Designing an antibody Fv against an XRE family regulator

The target is a DNA-binding transcriptional regulator of the XRE family from Eubacteriales, possibly just one domain of the protein.

Target sequence: MKDIQITLAAARVNAGLTQSQVADRLHVGKQTIVNWEKGKTEPQIKQARALSEIYNMPLDFIFLPSESD

The binder is an antibody Fv, with residues numbered sequentially along each chain.

Starting design: VH: EVQLVESGAEVKKPGASVKVSCKASGYTFTDIQMHWVRQAPGQRLEWMGWIYPRSGNTKYSQKFQDRVTITRDTSASTAYMELSSLRSEDTAIYYCARLGFDYDRRRNAVRFTSLEYWGQGTLVTVSS VL: QSALTQPASVSGSPGQSITISCTGTSSDIGGNNYVSWFQQHPGKAPKLMLYDVSKRPSGVSSRFSGSKSGNTASLTISGLQAEDEADYYCSSLGDDLEWVFGGGTKLTVL

A model of the two together, with the target as the first chain:
Amino acid sequence: MKDIQITLAAARVNAGLTQSQVADRLHVGKQTIVNWEKGKTEPQIKQARALSEIYNMPLDFIFLPSESD
Amino acid sequence: EVQLVESGAEVKKPGASVKVSCKASGYTFTDIQMHWVRQAPGQRLEWMGWIYPRSGNTKYSQKFQDRVTITRDTSASTAYMELSSLRSEDTAIYYCARLGFDYDRRRNAVRFTSLEYWGQGTLVTVSS
Amino acid sequence: QSALTQPASVSGSPGQSITISCTGTSSDIGGNNYVSWFQQHPGKAPKLMLYDVSKRPSGVSSRFSGSKSGNTASLTISGLQAEDEADYYCSSLGDDLEWVFGGGTKLTVL
């Protein structure tokens, strides 16, 4: 269980937050959240930690998108 | 194995309230969003709302937001749906349903599916 | 809250293929890939057959397939069997995290 990660989109939907709500909390545009979830860009380490707090999920459980998509 | 067990059938009079429970087992209750969906006899499924048990955050359907309250007791691994000011048209089967997840081997990550696990349903009858 | 539009009924013979449509708008079906399909036999809870338009949960037969074009999603059942006779509901998850169901389609296997 600890070795299996959850996608950013799954973590967000499960926590019950819209992309706009997350964008507002992080002071970024909605498209930034969209691009992270599609794997077009990656959050910085500070942003990833903030996502962990917002989603109430340990950072180690969150899959950060990569080109191996 | 994931199981969702709902409370027993209820008979209510118009104007009363009903509170249906959904006890979850086979997973960590606080980790996963729980939903309530109802179905009147011969009618479509109607989504009522969800709760994220860890935070207690909820979202309600616009149709029900004035009358529905969804809560949970994390120590009992149980979600609740309370519907107030009952009318005869509220006669329905009330389901709890849990969000599902599916493993994607190519990404080595878990994605969400839909409302994958369902309780057995609770019949609520509102008779005047 | 808008509803998704499905035909009231469809029918087919054993061994044939049938398709059930689900029409919404650009704000649900057309703009969102979180379309699901549920099968419901009388007296039973719904069973998830497809999610994210075309993906099958573990244990669901490959006879069930899904697609989307514009504002319309489709469920196709190939090799129709008597046990497929049931009600079928589509569902969409919107950007606001509100879930919407279609009106349901009764499938009869003749």

The site centres on the target's helical stretch from Ala9 to Ala15, flanked by loop residues Lys2 to Thr7 and Gly16 to Thr18. Lys30, Tyr55, Asn56 and Phe63 also belong to it. All structures and binding effects described here are inferred by computation, and none has been observed.

1. Do threonine in place of heavy-chain Ile32, arginine in place of heavy-chain Tyr52 and tyrosine in place of heavy-chain Phe112 leave binding intact? No, they severely impair predicted binding, and the starting design stays. There, Ile32 only grazes the target's Asn14, Tyr52 rests on Ala15 and hydrogen-bonds to the Tyr55 backbone, and Phe112 covers Ala10 and Val13. The mutant cannot be placed reliably on the target, so its contacts are unknown and any of the replacements could be responsible.

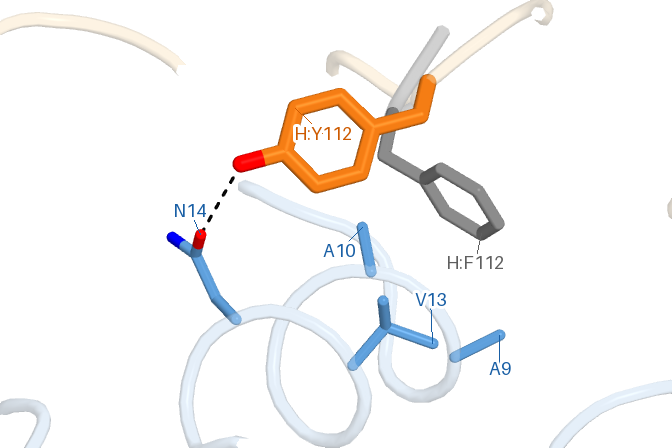
Tyrosine in place of heavy-chain Phe112, with the old side chain gray, the new one orange, and the target's Ala9, Ala10, Val13 and Asn14 blue. Here and below, any dashes link polar atoms that lie close in one sampled model; the text follows the consensus of the predictions, so the two can differ.

2. Is binding lost with tyrosine in place of heavy-chain Phe112 and tryptophan in place of light-chain Tyr34? Yes, predicted binding declines steeply, and no trustworthy complex emerges. Tyr34 only brushes the target's Ala9, though a larger ring might crowd it. Suspicion also falls on Tyr112, whose hydroxyl may find no partner on the nonpolar surface of the target's Ala10 and Val13.

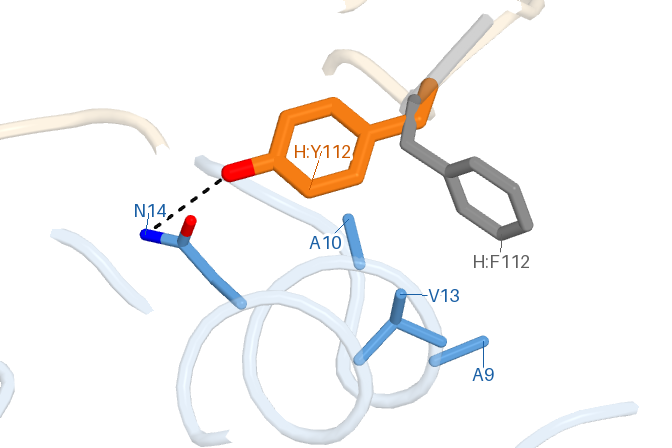
Tyrosine in place of heavy-chain Phe112, near the target's Ala9, Ala10, Val13 and Asn14.

3. Does a mutant with glutamine in place of heavy-chain Val110 and tyrosine in place of heavy-chain Phe112 outperform the best design so far at binding? No, it is predicted to underperform badly, with no dependable pose. Val110 lies against the target's Ile4 and pairs its backbone with Gln5 and Thr7, so glutamine brings a polar group to a greasy contact. Tyr112 is common to these three setbacks, which counts against it, although it never appears alone.

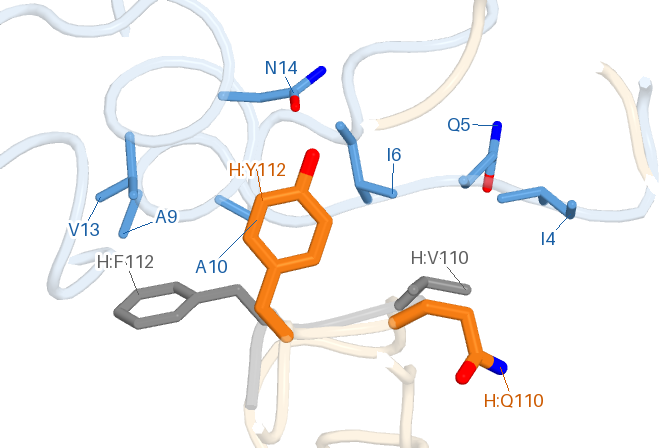
Glutamine and tyrosine in place of heavy-chain Val110 and Phe112, with the target's Ile4, Gln5, Ile6, Ala10 and Val13.

4. Do valine in place of heavy-chain Tyr103 and histidine in place of heavy-chain Asn108 hurt binding? No, predicted binding is essentially unchanged, and the starting design is kept. Valine still meets the target's Ile4, suggesting that the ring is dispensable. His108 forms a backbone hydrogen bond with the target's Gln5, which Asn108 hardly reaches, but heavy-chain Phe101 loses contact with Ala10. The gain and loss may cancel.

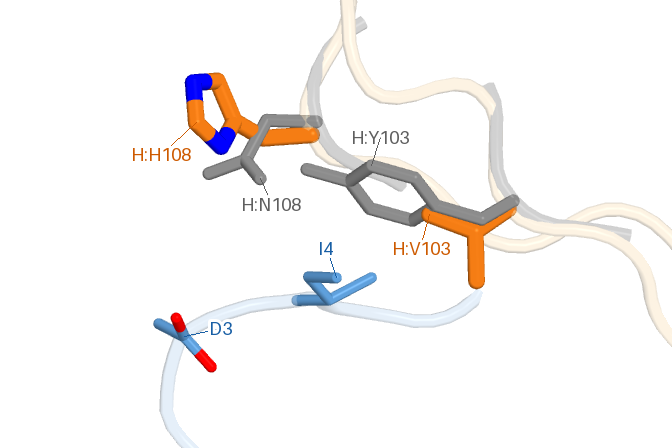
Histidine and valine in place of heavy-chain Asn108 and Tyr103, beside the target's Asp3 and Ile4.

5. With glycine in place of heavy-chain Asn108, glutamate in place of light-chain Asp95 and serine in place of light-chain Leu97, does the binder bind more or less avidly? Much less avidly, the prediction suggests, and its placement becomes uncertain. Asp95 forms a salt bridge with the target's Lys30, and Leu97 lies across Gly16, Leu17 and Thr18. Glutamate keeps the charge but changes its reach, serine gives up nonpolar bulk, and glycine may loosen the loop.

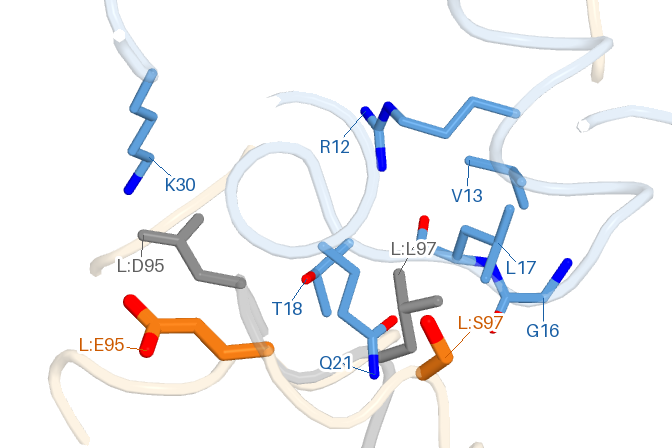
Serine and glutamate in place of light-chain Leu97 and Asp95, with the target's Gly16, Leu17, Thr18 and Lys30.

6. In which direction do alanine in place of heavy-chain Phe101 and leucine in place of heavy-chain Tyr103 push binding? Far downward in the prediction, with no credible arrangement of the complex. Phe101 spans the target's Ile6, Ala10 and Asn14, a surface alanine is too small to cover. Since position 103, beside the target's Ile4, has already tolerated valine, the missing Phe101 ring is the likelier cause.

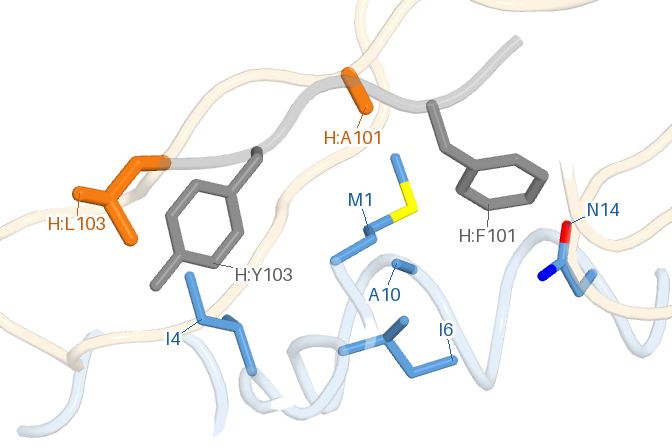
Alanine and leucine in place of heavy-chain Phe101 and Tyr103, near the target's Ile4, Ile6, Ala10 and Asn14.

7. Do asparagine in place of heavy-chain Asp31, valine in place of heavy-chain Ala109 and leucine in place of heavy-chain Val110 leave binding intact? Yes, and they improve predicted binding, so all three carry forward. Asn31 keeps the backbone hydrogen bond to the target's Asn14. Val109 adds Ile6 and Thr7 to alanine's contact with Phe63. Leu110 reaches Ile6 as well as Ile4 and retains the backbone pairing. Fuller nonpolar packing plausibly explains the gain, though no replacement can be credited alone.

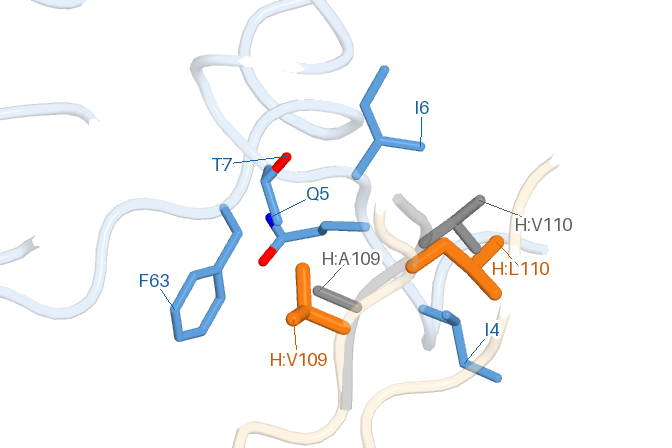
Leucine and valine in place of heavy-chain Val110 and Ala109, with the target's Ile4, Gln5, Ile6, Thr7 and Phe63.

8. Is binding lost with threonine in place of heavy-chain Ile32 and serine in place of heavy-chain Leu110? Yes, computed binding declines, and both are discarded. Position 32 only skims the target's Asn14 either way. Ser110 preserves the backbone hydrogen bonds with Gln5 and Thr7 but loses Ile4 and Ile6, which suggests that side-chain packing matters here beyond the backbone pairing.

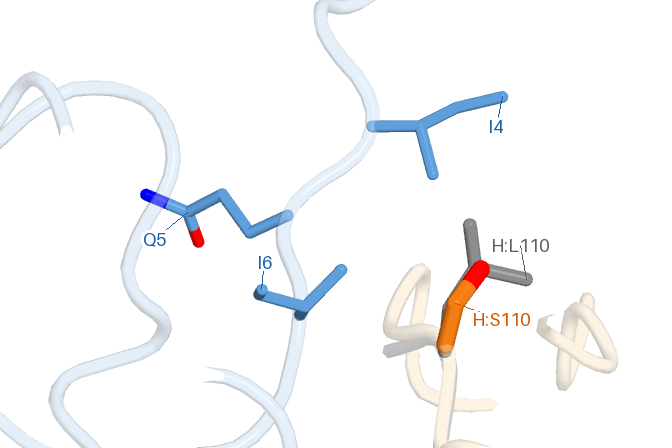
Serine in place of heavy-chain Leu110, beside the target's Ile4, Gln5 and Ile6.

9. Does a mutant with threonine in place of heavy-chain Gln33, aspartate in place of heavy-chain Leu99 and valine in place of heavy-chain Arg107 outperform the best design so far? No, its predicted binding falls far short, and its position is unresolved. Gln33 hydrogen-bonds to the backbone of the target's Val13 and Asn14, which threonine may be too short to reach. Aspartate puts a charge, probably costly to bury, where Leu99 rests against Asn14. Arg107 has only marginal contact with Phe63 at this stage, making its replacement a weaker suspect.

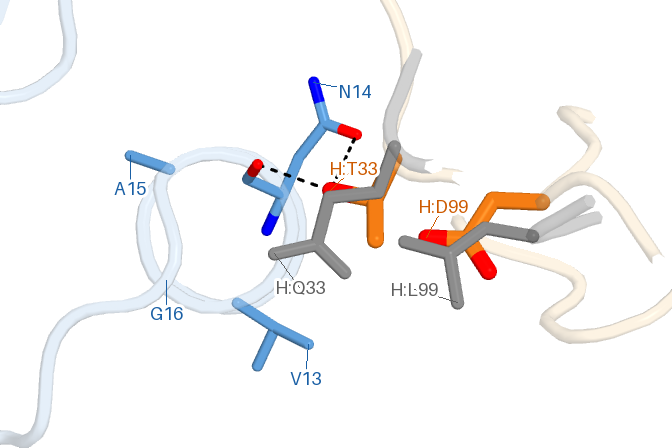
Threonine and aspartate in place of heavy-chain Gln33 and Leu99, near the target's Val13, Asn14, Ala15 and Gly16.

10. Do asparagine in place of heavy-chain Ser55 and alanine in place of light-chain Gly31 hurt binding? No, they are predicted to help, and both join the best design so far. Their own contacts do not explain why: position 55 remains on the fringe of the target's Asn56, and light-chain position 31 has no consistent contact before or after. Heavy-chain Phe112 does gain the target's Ala9, so a small shift in fit may contribute.

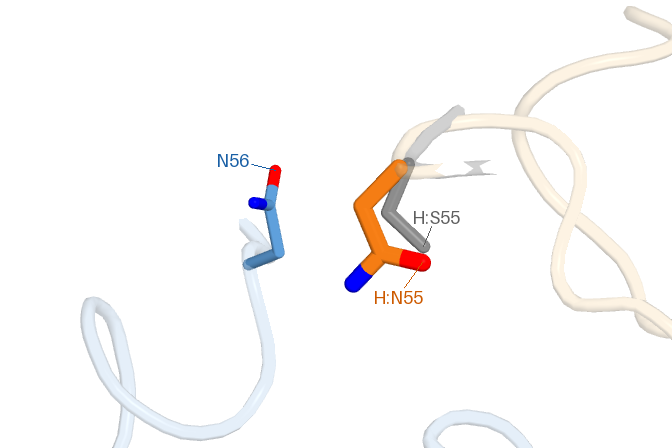
Asparagine in place of heavy-chain Ser55, beside the target's Asn56.

11. With glutamine in place of heavy-chain Leu99, valine in place of heavy-chain Tyr103 and valine in place of heavy-chain Phe112, does the binder bind more or less avidly? Far less avidly, by prediction, and no reliable pose is found. Valine at 103 has been tolerated before, which points to the other replacements. Val112 probably cannot cover the target's Ala9, Ala10 and Val13 as the ring does, and Gln99 makes the leucine contact beside Asn14 polar.

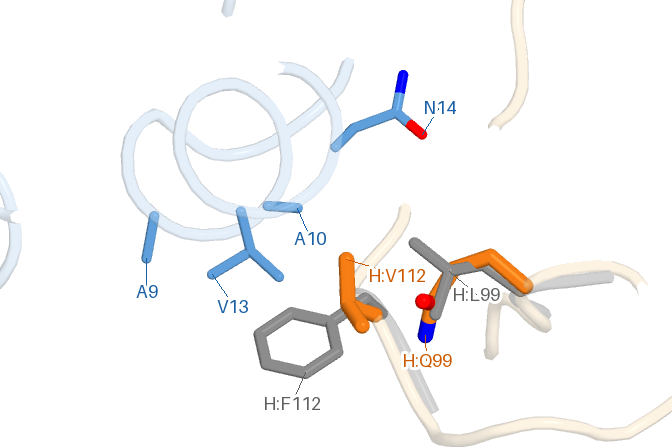
Valine and glutamine in place of heavy-chain Phe112 and Leu99, with the target's Ala9, Ala10, Val13 and Asn14.

12. In which direction do asparagine in place of heavy-chain Arg54 and leucine in place of heavy-chain Tyr103 push binding? Strongly upward in the prediction, and both are kept. Arg54 lies against the target's Asn56 and bonds to its backbone, whereas Asn54 hydrogen-bonds to that residue with a shorter, neutral side chain. Leu103 largely withdraws from the target's Ile4, while heavy-chain Asn108 settles against it and hydrogen-bonds to the backbone at Lys2 and Gln5. Losing the tyrosine ring may make room for this. Heavy-chain Tyr52 gives up its bonds to the Tyr55 and Asn56 backbone, apparently an affordable cost.

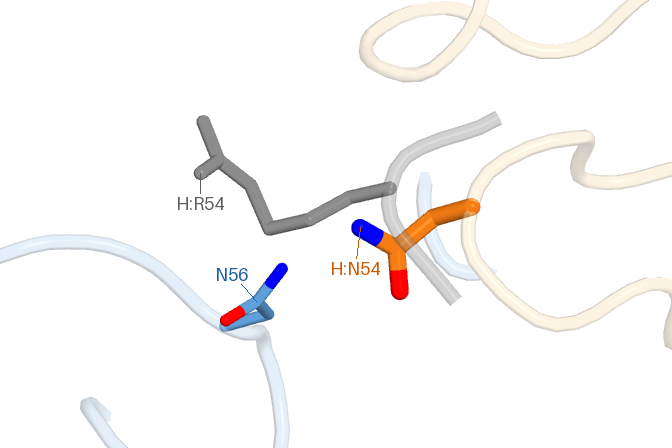
Asparagine in place of heavy-chain Arg54, beside the target's Asn56.

13. Do proline in place of heavy-chain Gln33, arginine in place of heavy-chain Phe101 and arginine in place of heavy-chain Asn108 leave binding intact? No, expected binding is greatly impaired, and the complex cannot be modelled with confidence. Proline lacks both glutamine's amide and a backbone NH for bonding around the target's Val13 and Asn14. Arg101 brings a charge to Ile6 and Ala10, and Arg108 may disturb the fit along Lys2, Ile4 and Gln5. Any of these could suffice.

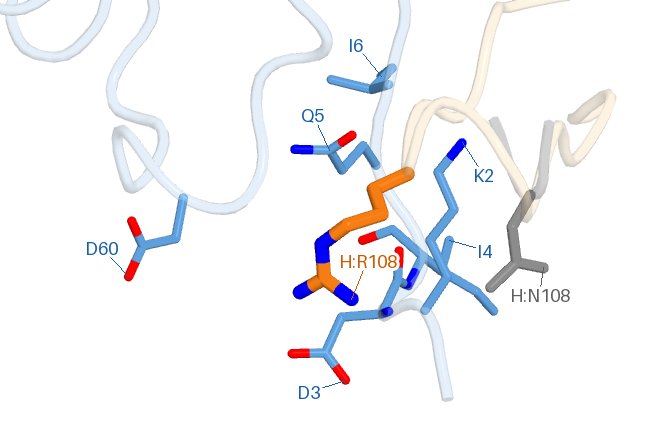
Arginine in place of heavy-chain Asn108, overlaid on the earlier design's pose near the target's Lys2, Asp3, Ile4 and Gln5.

14. Is binding lost with glutamate in place of heavy-chain Tyr52 and asparagine in place of heavy-chain Val109? Yes, modelled binding declines, so neither is adopted. Tyr52 rests on the target's Ala15, whereas glutamate only brushes Asn14 and Ala15. Asn109 retains Phe63 but loses valine's contacts with Gln5, Ile6 and Thr7. Neighbouring heavy-chain Asn108 also lets go of Lys2, Ile4 and Gln5, suggesting that these loop residues support one another.

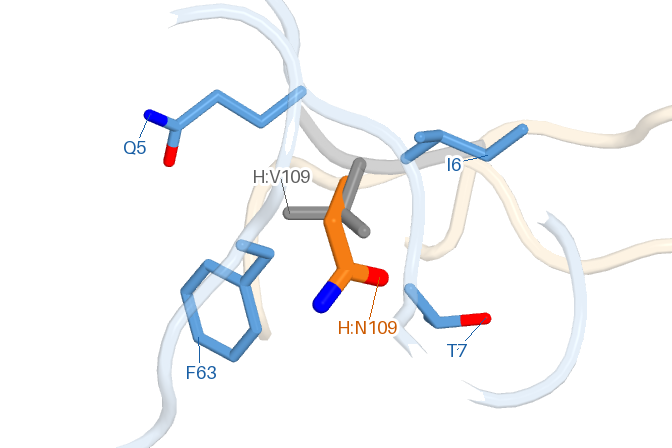
Asparagine in place of heavy-chain Val109, with the target's Gln5, Ile6, Thr7 and Phe63.

15. Does a mutant with arginine in place of heavy-chain Asn54 and valine in place of heavy-chain Leu110 outperform the best design so far? No, with these starting residues restored it is predicted to underperform by a wide margin. Arg54 touches the target's Asn56 without a hydrogen bond. Val110 keeps Ile6 and the backbone pairing but loses Ile4, and heavy-chain Asn108 loses its bond to Lys2. This supports Asn54 and Leu110 as a pair without separating their contributions.

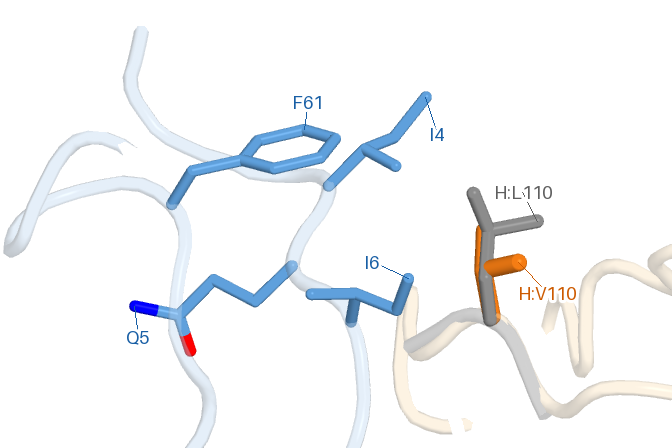
Valine in place of heavy-chain Leu110, near the target's Ile4, Gln5, Ile6 and Phe61.

The best design overall is mutant 12, which has a confidently modelled interface and is predicted to bind far better than the start. It carries heavy-chain Asn31, Asn54, Asn55, Leu103, Val109 and Leu110, plus light-chain Ala31.

Final design: VH: EVQLVESGAEVKKPGASVKVSCKASGYTFTNIQMHWVRQAPGQRLEWMGWIYPNNGNTKYSQKFQDRVTITRDTSASTAYMELSSLRSEDTAIYYCARLGFDLDRRRNVLRFTSLEYWGQGTLVTVSS VL: QSALTQPASVSGSPGQSITISCTGTSSDIGANNYVSWFQQHPGKAPKLMLYDVSKRPSGVSSRFSGSKSGNTASLTISGLQAEDEADYYCSSLGDDLEWVFGGGTKLTVL

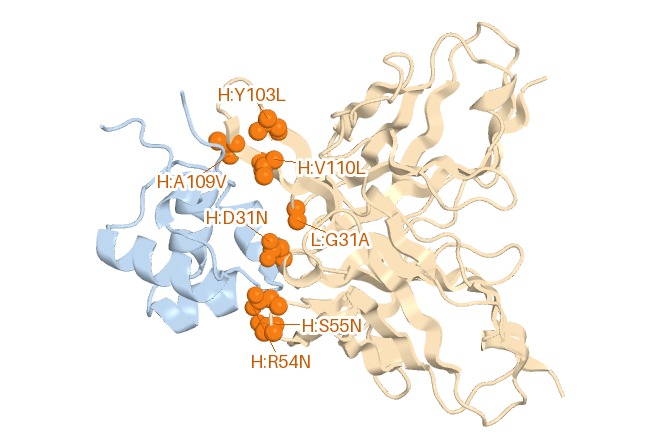
The whole final complex, with the target pale blue, the binder pale orange and side chains that differ from the start as orange spheres.

The predictions favor a heavy-chain loop that pairs its backbone with the target's Gln5 and Thr7 while covering Ile4, Ile6 and Phe63 with nonpolar side chains. Valine at 109 and leucine at 110 suit this role, supported by Asn108, and position 103 needs no ring. Against the target's helix, they favor heavy-chain Phe101 and Phe112, with Gln33 supplying hydrogen bonds and Leu99 packing at Asn14. Toward the edges, they favor heavy-chain Tyr52 on Ala15 and Asn54 at Asn56, along with light-chain Leu97 over Gly16 to Thr18 and Asp95 opposite Lys30.

Because replacements always come in groups, the warnings about single positions are inferences. The predictions argue against shrinking either phenylalanine, adding a hydroxyl at heavy-chain 112, removing the glutamine at 33, or putting polar or charged side chains at 99, 101, 109 and 110.